Mutations in a minibinder against a GreA/GreB family elongation factor

The target is a GreA/GreB family elongation factor from Pseudomonas typographi.

Target sequence: MNKPLLIAQIIATLEQDHQVALRSVQTAREAATHEQSKAENKYDTRGLEASYLAHGQARRLEEISQALARYRTWTPAEHDPALGIRVGDLLRLAGPGGQPQWLFLGLDAAGLTLVAEFGPCTVITTQSPLGQALRGQGEGDNVSLALAGGVRAYSILEVY

Starting binder sequence: SSIREYYIYALKIIADMQSSPDGKENESLAERLLALARELMEGEDVEEVKRRIEEAIEELEERKIFI

Predicted complex (target, then binder):
């Protein structure tokens, strides 16, 4: 498995998204300022809406920048079966329906979709219930999540 | 009003969705949620619009379990 290539793709994707986010922040701030300067919008929902959306876009730009800084200086250790799954490991997981998928347990940017030679791969982090449950597990282990809709079980097929 | 409070709640969720590095992946869901929030403030079919908003939020929360 070529982990350096996965990390390079994460960085390249985030660099692309960073450029888009820069323009989105400028557009959102201009829209929010425009709506707030209108007397009618000062007291209605459009000014409030524009303000929330501008704030969300500014936060996104910051989070992308932080994720880039983390990934650019990171060299993950090789998987160590004695330690189990940890940040930097690539895994193949089967969900309740039995369909396998590839997950990379990364530093940041949860949800990012990568395209690798083995197929699509989703970045996850330890901030999610699934990410937390995977820590310390290994190949052949099952993890179960106790959710409002019942127990959801996953099988760990491969770890790299 | 309770409608306005619910509208603000939806806006906060949209802003949070947009704030993450994977905001691009959530863009279509955020756009749908924003359209529903605007429809809510028009005051027609309020209970149906609220139901559709809750469905969109559930879709988001399901994703957060995974990633």
């Amino acid at each position: 498995m070529n982990k350096p290539l996965l990390i390079a793709q994460i960085i390249a994707t985030l660099e692309q998204d960073h450029q888009v986010a820069l323009r989105s922040v400028q557009t959102a701030r201009e829209a929010a300022t425009h709506e707030q300067s209108k007397a009618e919008n000062k007291y209605d929902t459009r000014g409030l809406e524009a303000s929330y959306l501008a704030h969300g876009q500014a936060r996104r730009l910051e989070e992308i920048s932080q994720a880039l800084a983390r990934y650019r200086t990171w060299t993950p250790a090789e998987h160590d079966p004695a330690l189990g799954i940890r940040v930097g490991d690539l895994l193949r997981l089967a969900g309740p329906g039995g369909q396998p998928q590839w997950l990379f347990l990364g530093l940041d940017a949860a949800g990012l979709t990568l395209v690798a030679e083995f197929g699509p791969c989703t970045v996850i982090t330890t901030q999610s219930p699934l990410g937390q449950a995977l820590r310390g597990q290994g190949e052949g282990d099952n993890v179960s999540l106790a959710l409002a809709g019942g127990v959801r079980a996953y099988s760990i097929l491969e770890v790299y | 009003s309770s409608i306005r409070e619910y509208y603000i709640y939806a806006l906060k969720i949209i802003a949070d969705m947009q704030s993450s590095p994977d905001g691009k992946e959530n863009e279509s869901l955020a756009e749908r949620l924003l359209a529903l929030a605007r429809e809510l403030m028009e005051g027609e079919d309020v209970e149906e619009v609220k139901r559709r908003i809750e469905e969109a939020i559930e879709e988001l929360e399901e994703r957060k379990i995974f990633i």

All structures and effects described here are model predictions, and none has been checked by experiment.

Trial 1 gives the starting binder glutamate in place of Ala15, which grazes the target's Tyr52 and Gly56, and methionine in place of Ile65, which rests on target Pro129 and Leu147. Predicted affinity rises, and this design becomes the parent, the basis for further mutations. Glu15 lies against target Tyr52 and His55, Met65 keeps the old contacts, and binder Phe66 reaches target Leu145 and Leu147. Fuller packing may outweigh the loss of some hydrogen bonds, though neither mutation is isolated.

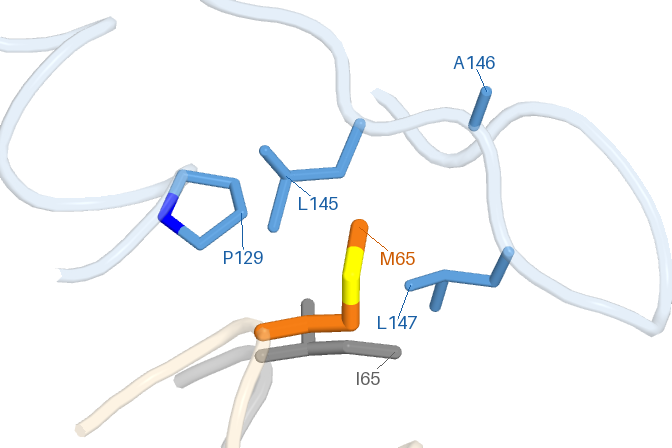
Methionine in place of Ile65 near target Pro129 and Leu147, with the old side chain gray, the new one orange and target residues blue. Each close-up shows one of several predicted models, with close polar atoms joined by dashes; the discussion ignores those that don't recur across predictions.

Trial 2 puts methionine in place of Asp22, a loop residue touching target Gly111 and Leu112. Predicted binding is essentially unchanged, and the parent stays. Met22 only brushes target Arg60 and Ala110, suggesting that the aspartate's contacts contribute little.

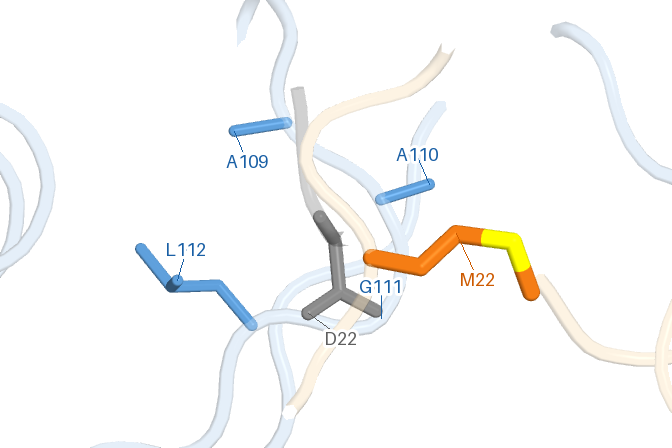
Methionine in place of Asp22, with target Ala109 to Leu112.

Trial 3 combines methionine in place of Lys12, which leans on target Tyr52, with alanine in place of Pro21, which meets target Glu63, Ile64 and Ala109. Predicted affinity holds steady, and neither is kept. Both replacements retain those partners, so nonpolar contact may be enough at these sites.

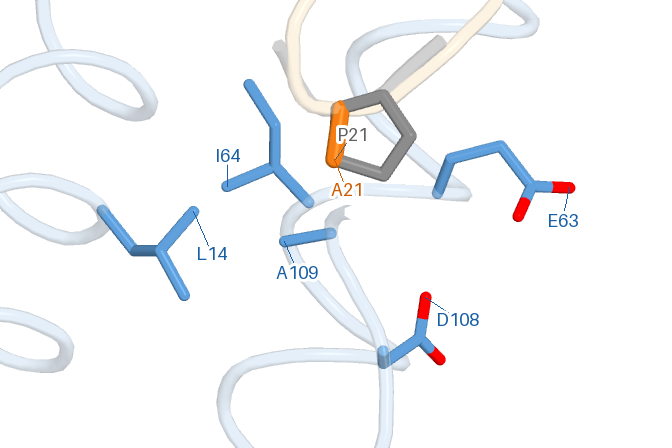
Alanine in place of Pro21, near target Glu63, Ile64 and Ala109.

Trial 4 introduces tyrosine in place of Lys12, beside target Tyr52, and serine in place of Arg38, which forms a salt bridge with target Glu49 despite the nearby positive charge of target Arg46. Predicted binding is much weaker. No reliable bound structure emerges, so the lost bridge and crowding by the new ring remain only possible causes.

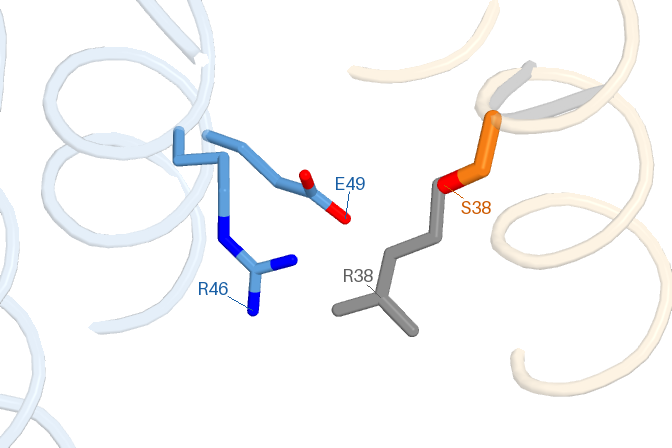
Serine in place of Arg38, with target Arg46 and Glu49.

Trial 5 tests lysine in place of Tyr7, which covers target Thr45 and hydrogen-bonds to target Glu49, and alanine in place of Ser19, which touches target Arg59. The design is predicted to bind far worse. Ala19 keeps its contact, while Lys7 hydrogen-bonds to Thr45 and pairs with Glu49. These polar links may be a poor exchange for the aromatic ring's packing.

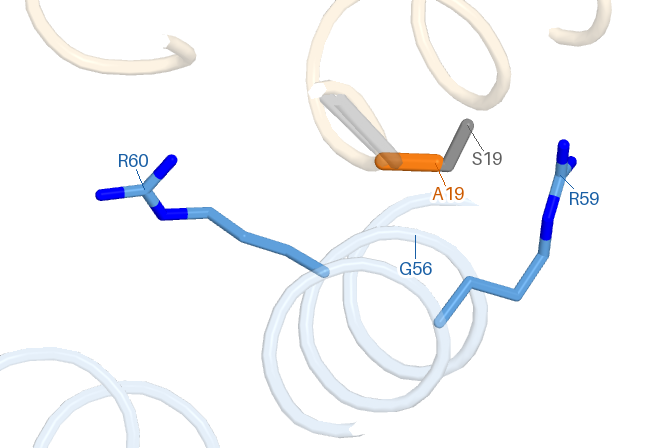
Alanine in place of Ser19, with target Gly56, Arg59 and Arg60.

Trial 6 has tyrosine in place of Ile8, which contacts target Leu48, and glutamate in place of Phe66, which sits among target Leu130, Leu145, Leu147 and Tyr154. Predicted affinity falls steeply. The complex cannot be modelled with confidence. Putting a charge into so hydrophobic a patch is probably costly, but Tyr8 may also contribute.

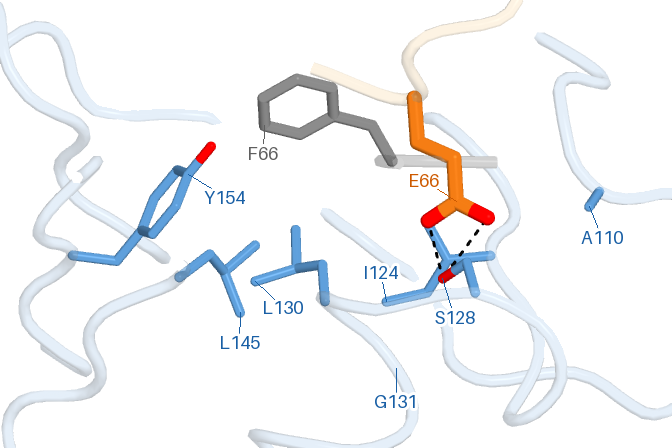
Glutamate in place of Phe66, near target Leu130, Leu145 and Tyr154.

Trial 7 places glycine instead of Ser19, next to target Arg59, and proline instead of Phe66, in that same hydrophobic patch. Binding is predicted to be much weaker. Gly19 makes a backbone hydrogen bond with target Gly56, while Pro66 scarcely reaches target Leu130 and Arg152, and binder Glu62 loses its salt bridge to Arg152. The vacated patch is a likely cause, although both new residues also tend to destabilize helices.

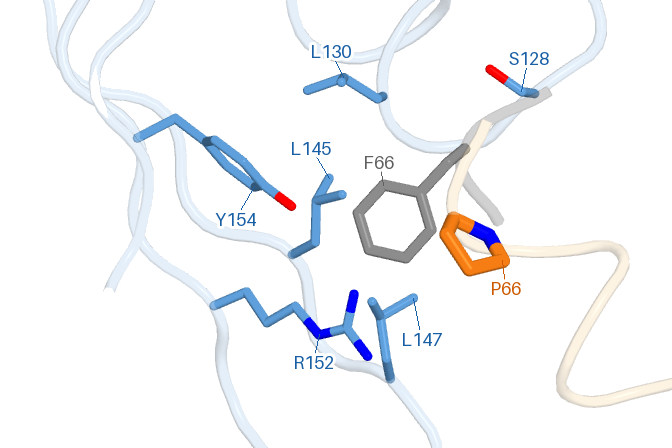
Proline in place of Phe66, near target Leu130, Leu145, Leu147 and Arg152.

Trial 8 uses phenylalanine in place of Ile67, the binder's C-terminal residue, which lies on target Ala110 and Gly111. Predicted affinity stays about level, and the parent is retained. The ring extends to target Thr122 and Ile124, so there appears to be room for bulk but little reward for it.

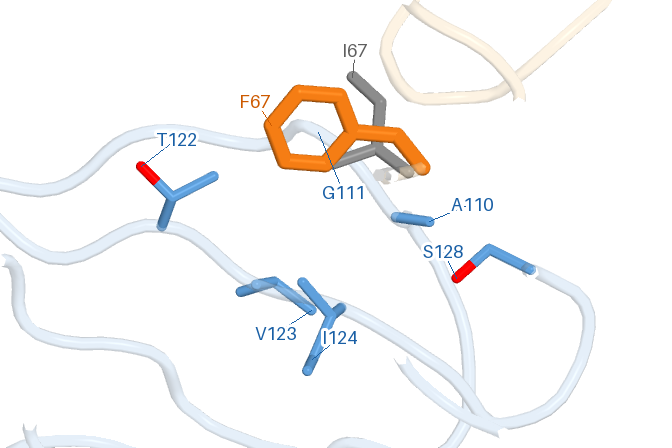
Phenylalanine in place of Ile67, with target Ala110, Gly111, Thr122 and Ile124.

Trial 9 puts tyrosine in place of Leu34, which rests against target Glu49 from the binder's second helix. Predicted affinity drops sharply. Tyr34 keeps that contact and adds target Leu53, so the contacts do not explain the loss. A rigid, bulky ring may fit poorly here.

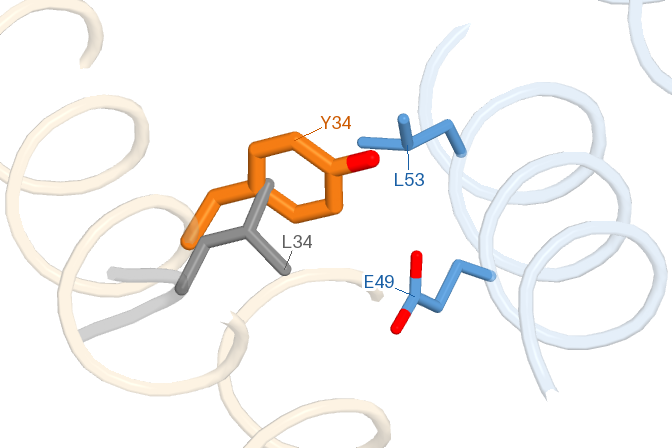
Tyrosine in place of Leu34, with target Glu49 and Leu53.

Trial 10 pairs asparagine in place of Ile14, in light contact with target Leu53, and aspartate in place of Pro21, which meets target Glu63, Ile64 and Ala109. Predicted binding is far weaker. Asn14 still grazes Leu53, but Asp21 gives up the proline's packing and sits near target Asp17. Repulsion between these acids is plausible, as is a less stable binder without Ile14.

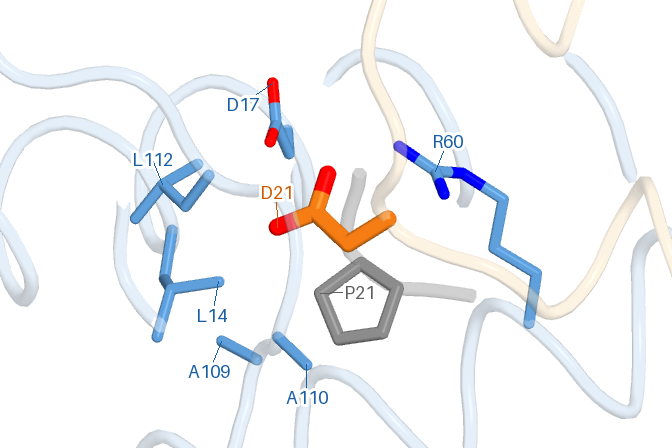
Aspartate in place of Pro21 near target Asp17, Arg60 and Ala109, with the old binder overlaid on the new pose.

Trial 11 examines glutamine in place of Ile67, on target Ala110 and Gly111. The variant is predicted to bind worse. Gln67 keeps both contacts and gains a backbone hydrogen bond with target Thr125, while binder Phe66 loses one to target Ser128. Given that phenylalanine is tolerated, the site seems to prefer a hydrophobic side chain.

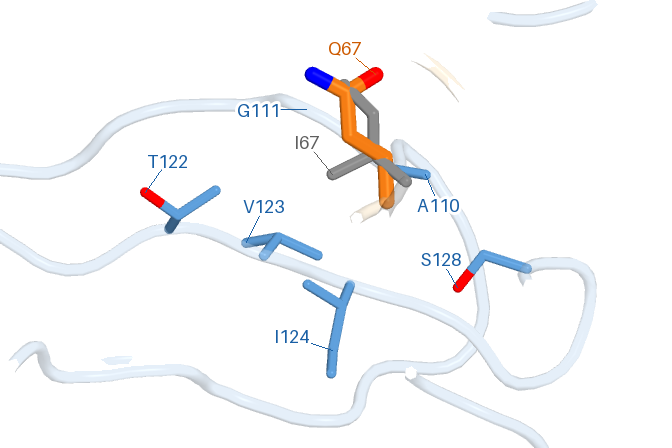
Glutamine in place of Ile67, with target Ala110, Gly111 and Ser128.

Trial 12 brings glutamate in place of Leu11, which nestles against target Leu48, Glu49 and Tyr52, and glutamine in place of Glu62, the salt-bridge partner of target Arg152. Predicted affinity falls greatly, and the binder's placement becomes uncertain. Burying an acid beside target Glu49 could be responsible, as could neutralizing the bridge.

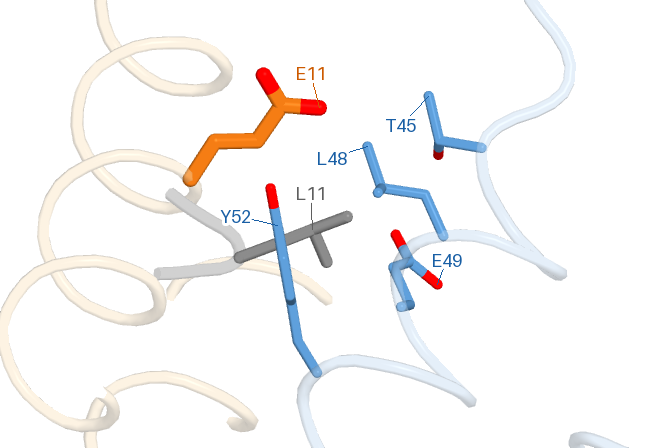
Glutamate in place of Leu11, with target Thr45, Leu48, Glu49 and Tyr52.

Trial 13 sets asparagine in place of Lys12, on target Tyr52, and leucine in place of Arg38, paired with target Glu49. The result is much weaker predicted binding, with no dependable model of the complex. As in trial 4, the Arg38 salt bridge is removed, which hints at its importance, but both trials also alter Lys12.

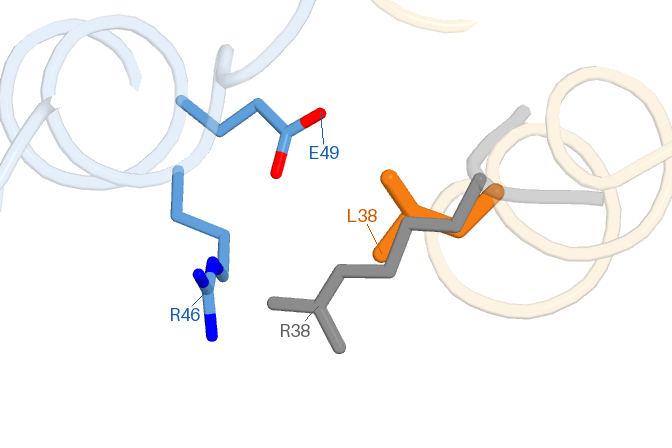
Leucine in place of Arg38, with target Arg46 and Glu49.

Trial 14 combines methionine in place of Pro21, near target Glu63, Ile64 and Ala109, with glutamate in place of Phe66, in the patch around target Leu130. Predicted affinity falls. Met21 preserves the proline's contacts, whereas Glu66 leaves the patch and pairs with target Arg152, which binder Glu62 no longer does. Exchanging one salt bridge for another probably cannot repay the lost hydrophobic packing.

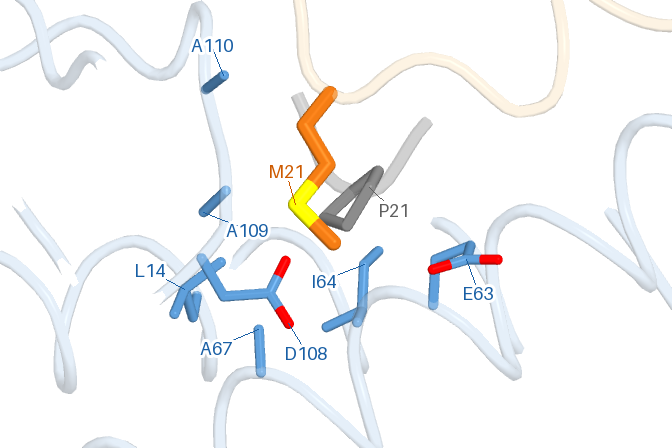
Methionine in place of Pro21, near target Glu63, Ile64 and Ala109.

Trial 15 puts arginine in place of Ile67, over target Ala110 and Gly111. Predicted binding is weaker. Arg67 keeps Gly111 but loses Ala110, and the backbone hydrogen bonds shift as they do with glutamine. This again suggests a preference for a nonpolar residue.

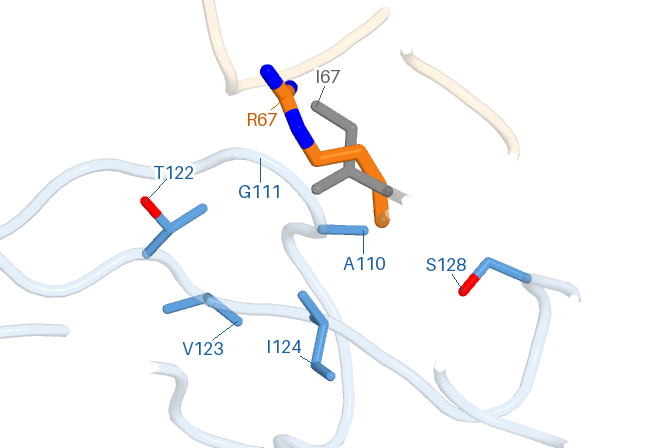
Arginine in place of Ile67, with target Ala110, Gly111 and Ser128.

Trial 16 joins alanine in place of Ser19, against target Arg59, with methionine in place of Leu34, against target Glu49. Predicted affinity rises, and both mutations enter the parent. Ala19 keeps its contact, Met34 adds target Leu53, and binder Tyr7 and Glu15 now lie against target Glu49 and Arg59, respectively. Alanine may steady the helix, and flexible methionine may reach Leu53 more easily than tyrosine does, but their shares cannot be separated. The result also points to Lys7 as the likelier liability in trial 5.

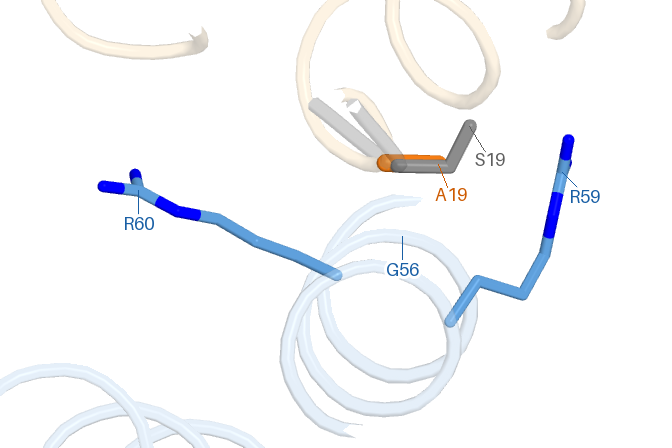
Alanine in place of Ser19, with target Gly56, Arg59 and Arg60.

Trial 17 places tyrosine instead of Leu60, a third-helix residue with no persistent target contact. This design is predicted to bind better and becomes the parent. Tyr60 likewise stays off the target, but binder Glu15 gains a hydrogen bond to target His55, and binder Ile67 a backbone one to target Thr125, while some other contacts lapse. The effect is presumably indirect, perhaps through how the binder's helices sit together.

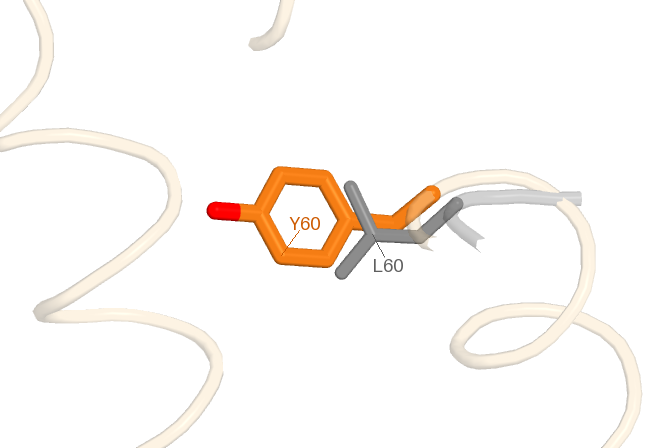
Tyrosine in place of Leu60, with no target residue near enough to show.

Trial 18 tests methionine in place of Glu15, which lies on target Tyr52, hydrogen-bonds to His55 and forms a salt bridge with Arg59, alongside asparagine in place of Asp22, on target Gly111. Predicted binding weakens. Asn22 keeps its contact, and Met15 touches target Tyr52, His55 and Gly56 but makes neither polar link. Binder Ala19 and Pro21 also lose backbone hydrogen bonds to target Arg60. Since position 22 tolerates methionine in an earlier parent, losing Glu15 is the likelier cause.

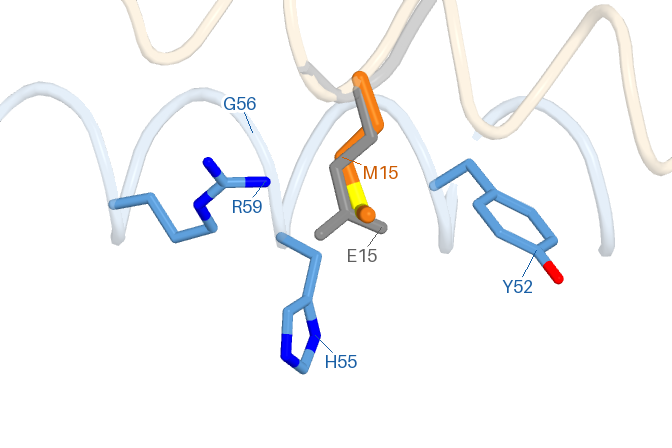
Methionine in place of Glu15, with target Tyr52, His55, Gly56 and Arg59.

Trial 19 puts aspartate in place of Glu25, which hydrogen-bonds to target Thr113. Predicted affinity is about the same, and the parent stands. The shorter Asp25 only skims target Gly111 and Thr113, so that bond may be dispensable, or offset by a new one between binder Gln18 and target Gln57.

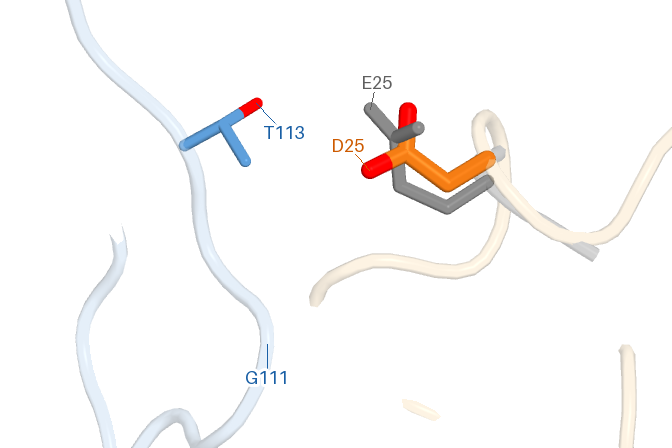
Aspartate in place of Glu25, with target Gly111 and Thr113.

The best design is that of trial 17, carrying Glu15, Ala19, Met34, Tyr60 and Met65. It is predicted to bind far better than the starting design, and its interface is modelled with confidence.

Final binder sequence: SSIREYYIYALKIIEDMQASPDGKENESLAERLMALARELMEGEDVEEVKRRIEEAIEEYEERKMFI

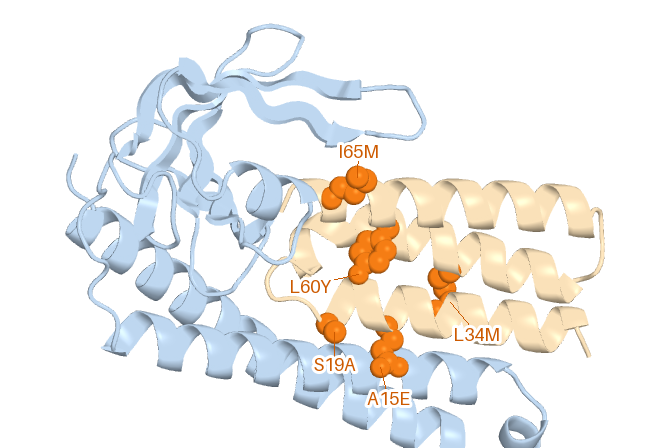
The final complex, with the target pale blue, the binder pale orange and side chains that differ from the start as orange spheres.

Along the target helix spanning Thr45 to Arg60, the predictions favor an aromatic residue at binder position 7, hydrophobic Leu11, small Ala19 and flexible Met34. Matched charges accompany this packing, with binder Glu15 facing target His55 and Arg59, and binder Arg38 facing target Glu49. At the binder's C-terminus, they favor hydrophobic residues at 65 to 67, especially Phe66 in the target's leucine-rich patch, with binder Glu62 paired to target Arg152. Tyr60 appears to help from outside the interface, while positions 22 and 25 allow some variation.

The predictions disfavor tyrosine at 34 and polar residues at 67. Less directly, because the evidence comes from paired mutations, they argue against acids at 11, 21 or 66, proline at 66, lysine at 7, and removal of Glu15 or Arg38.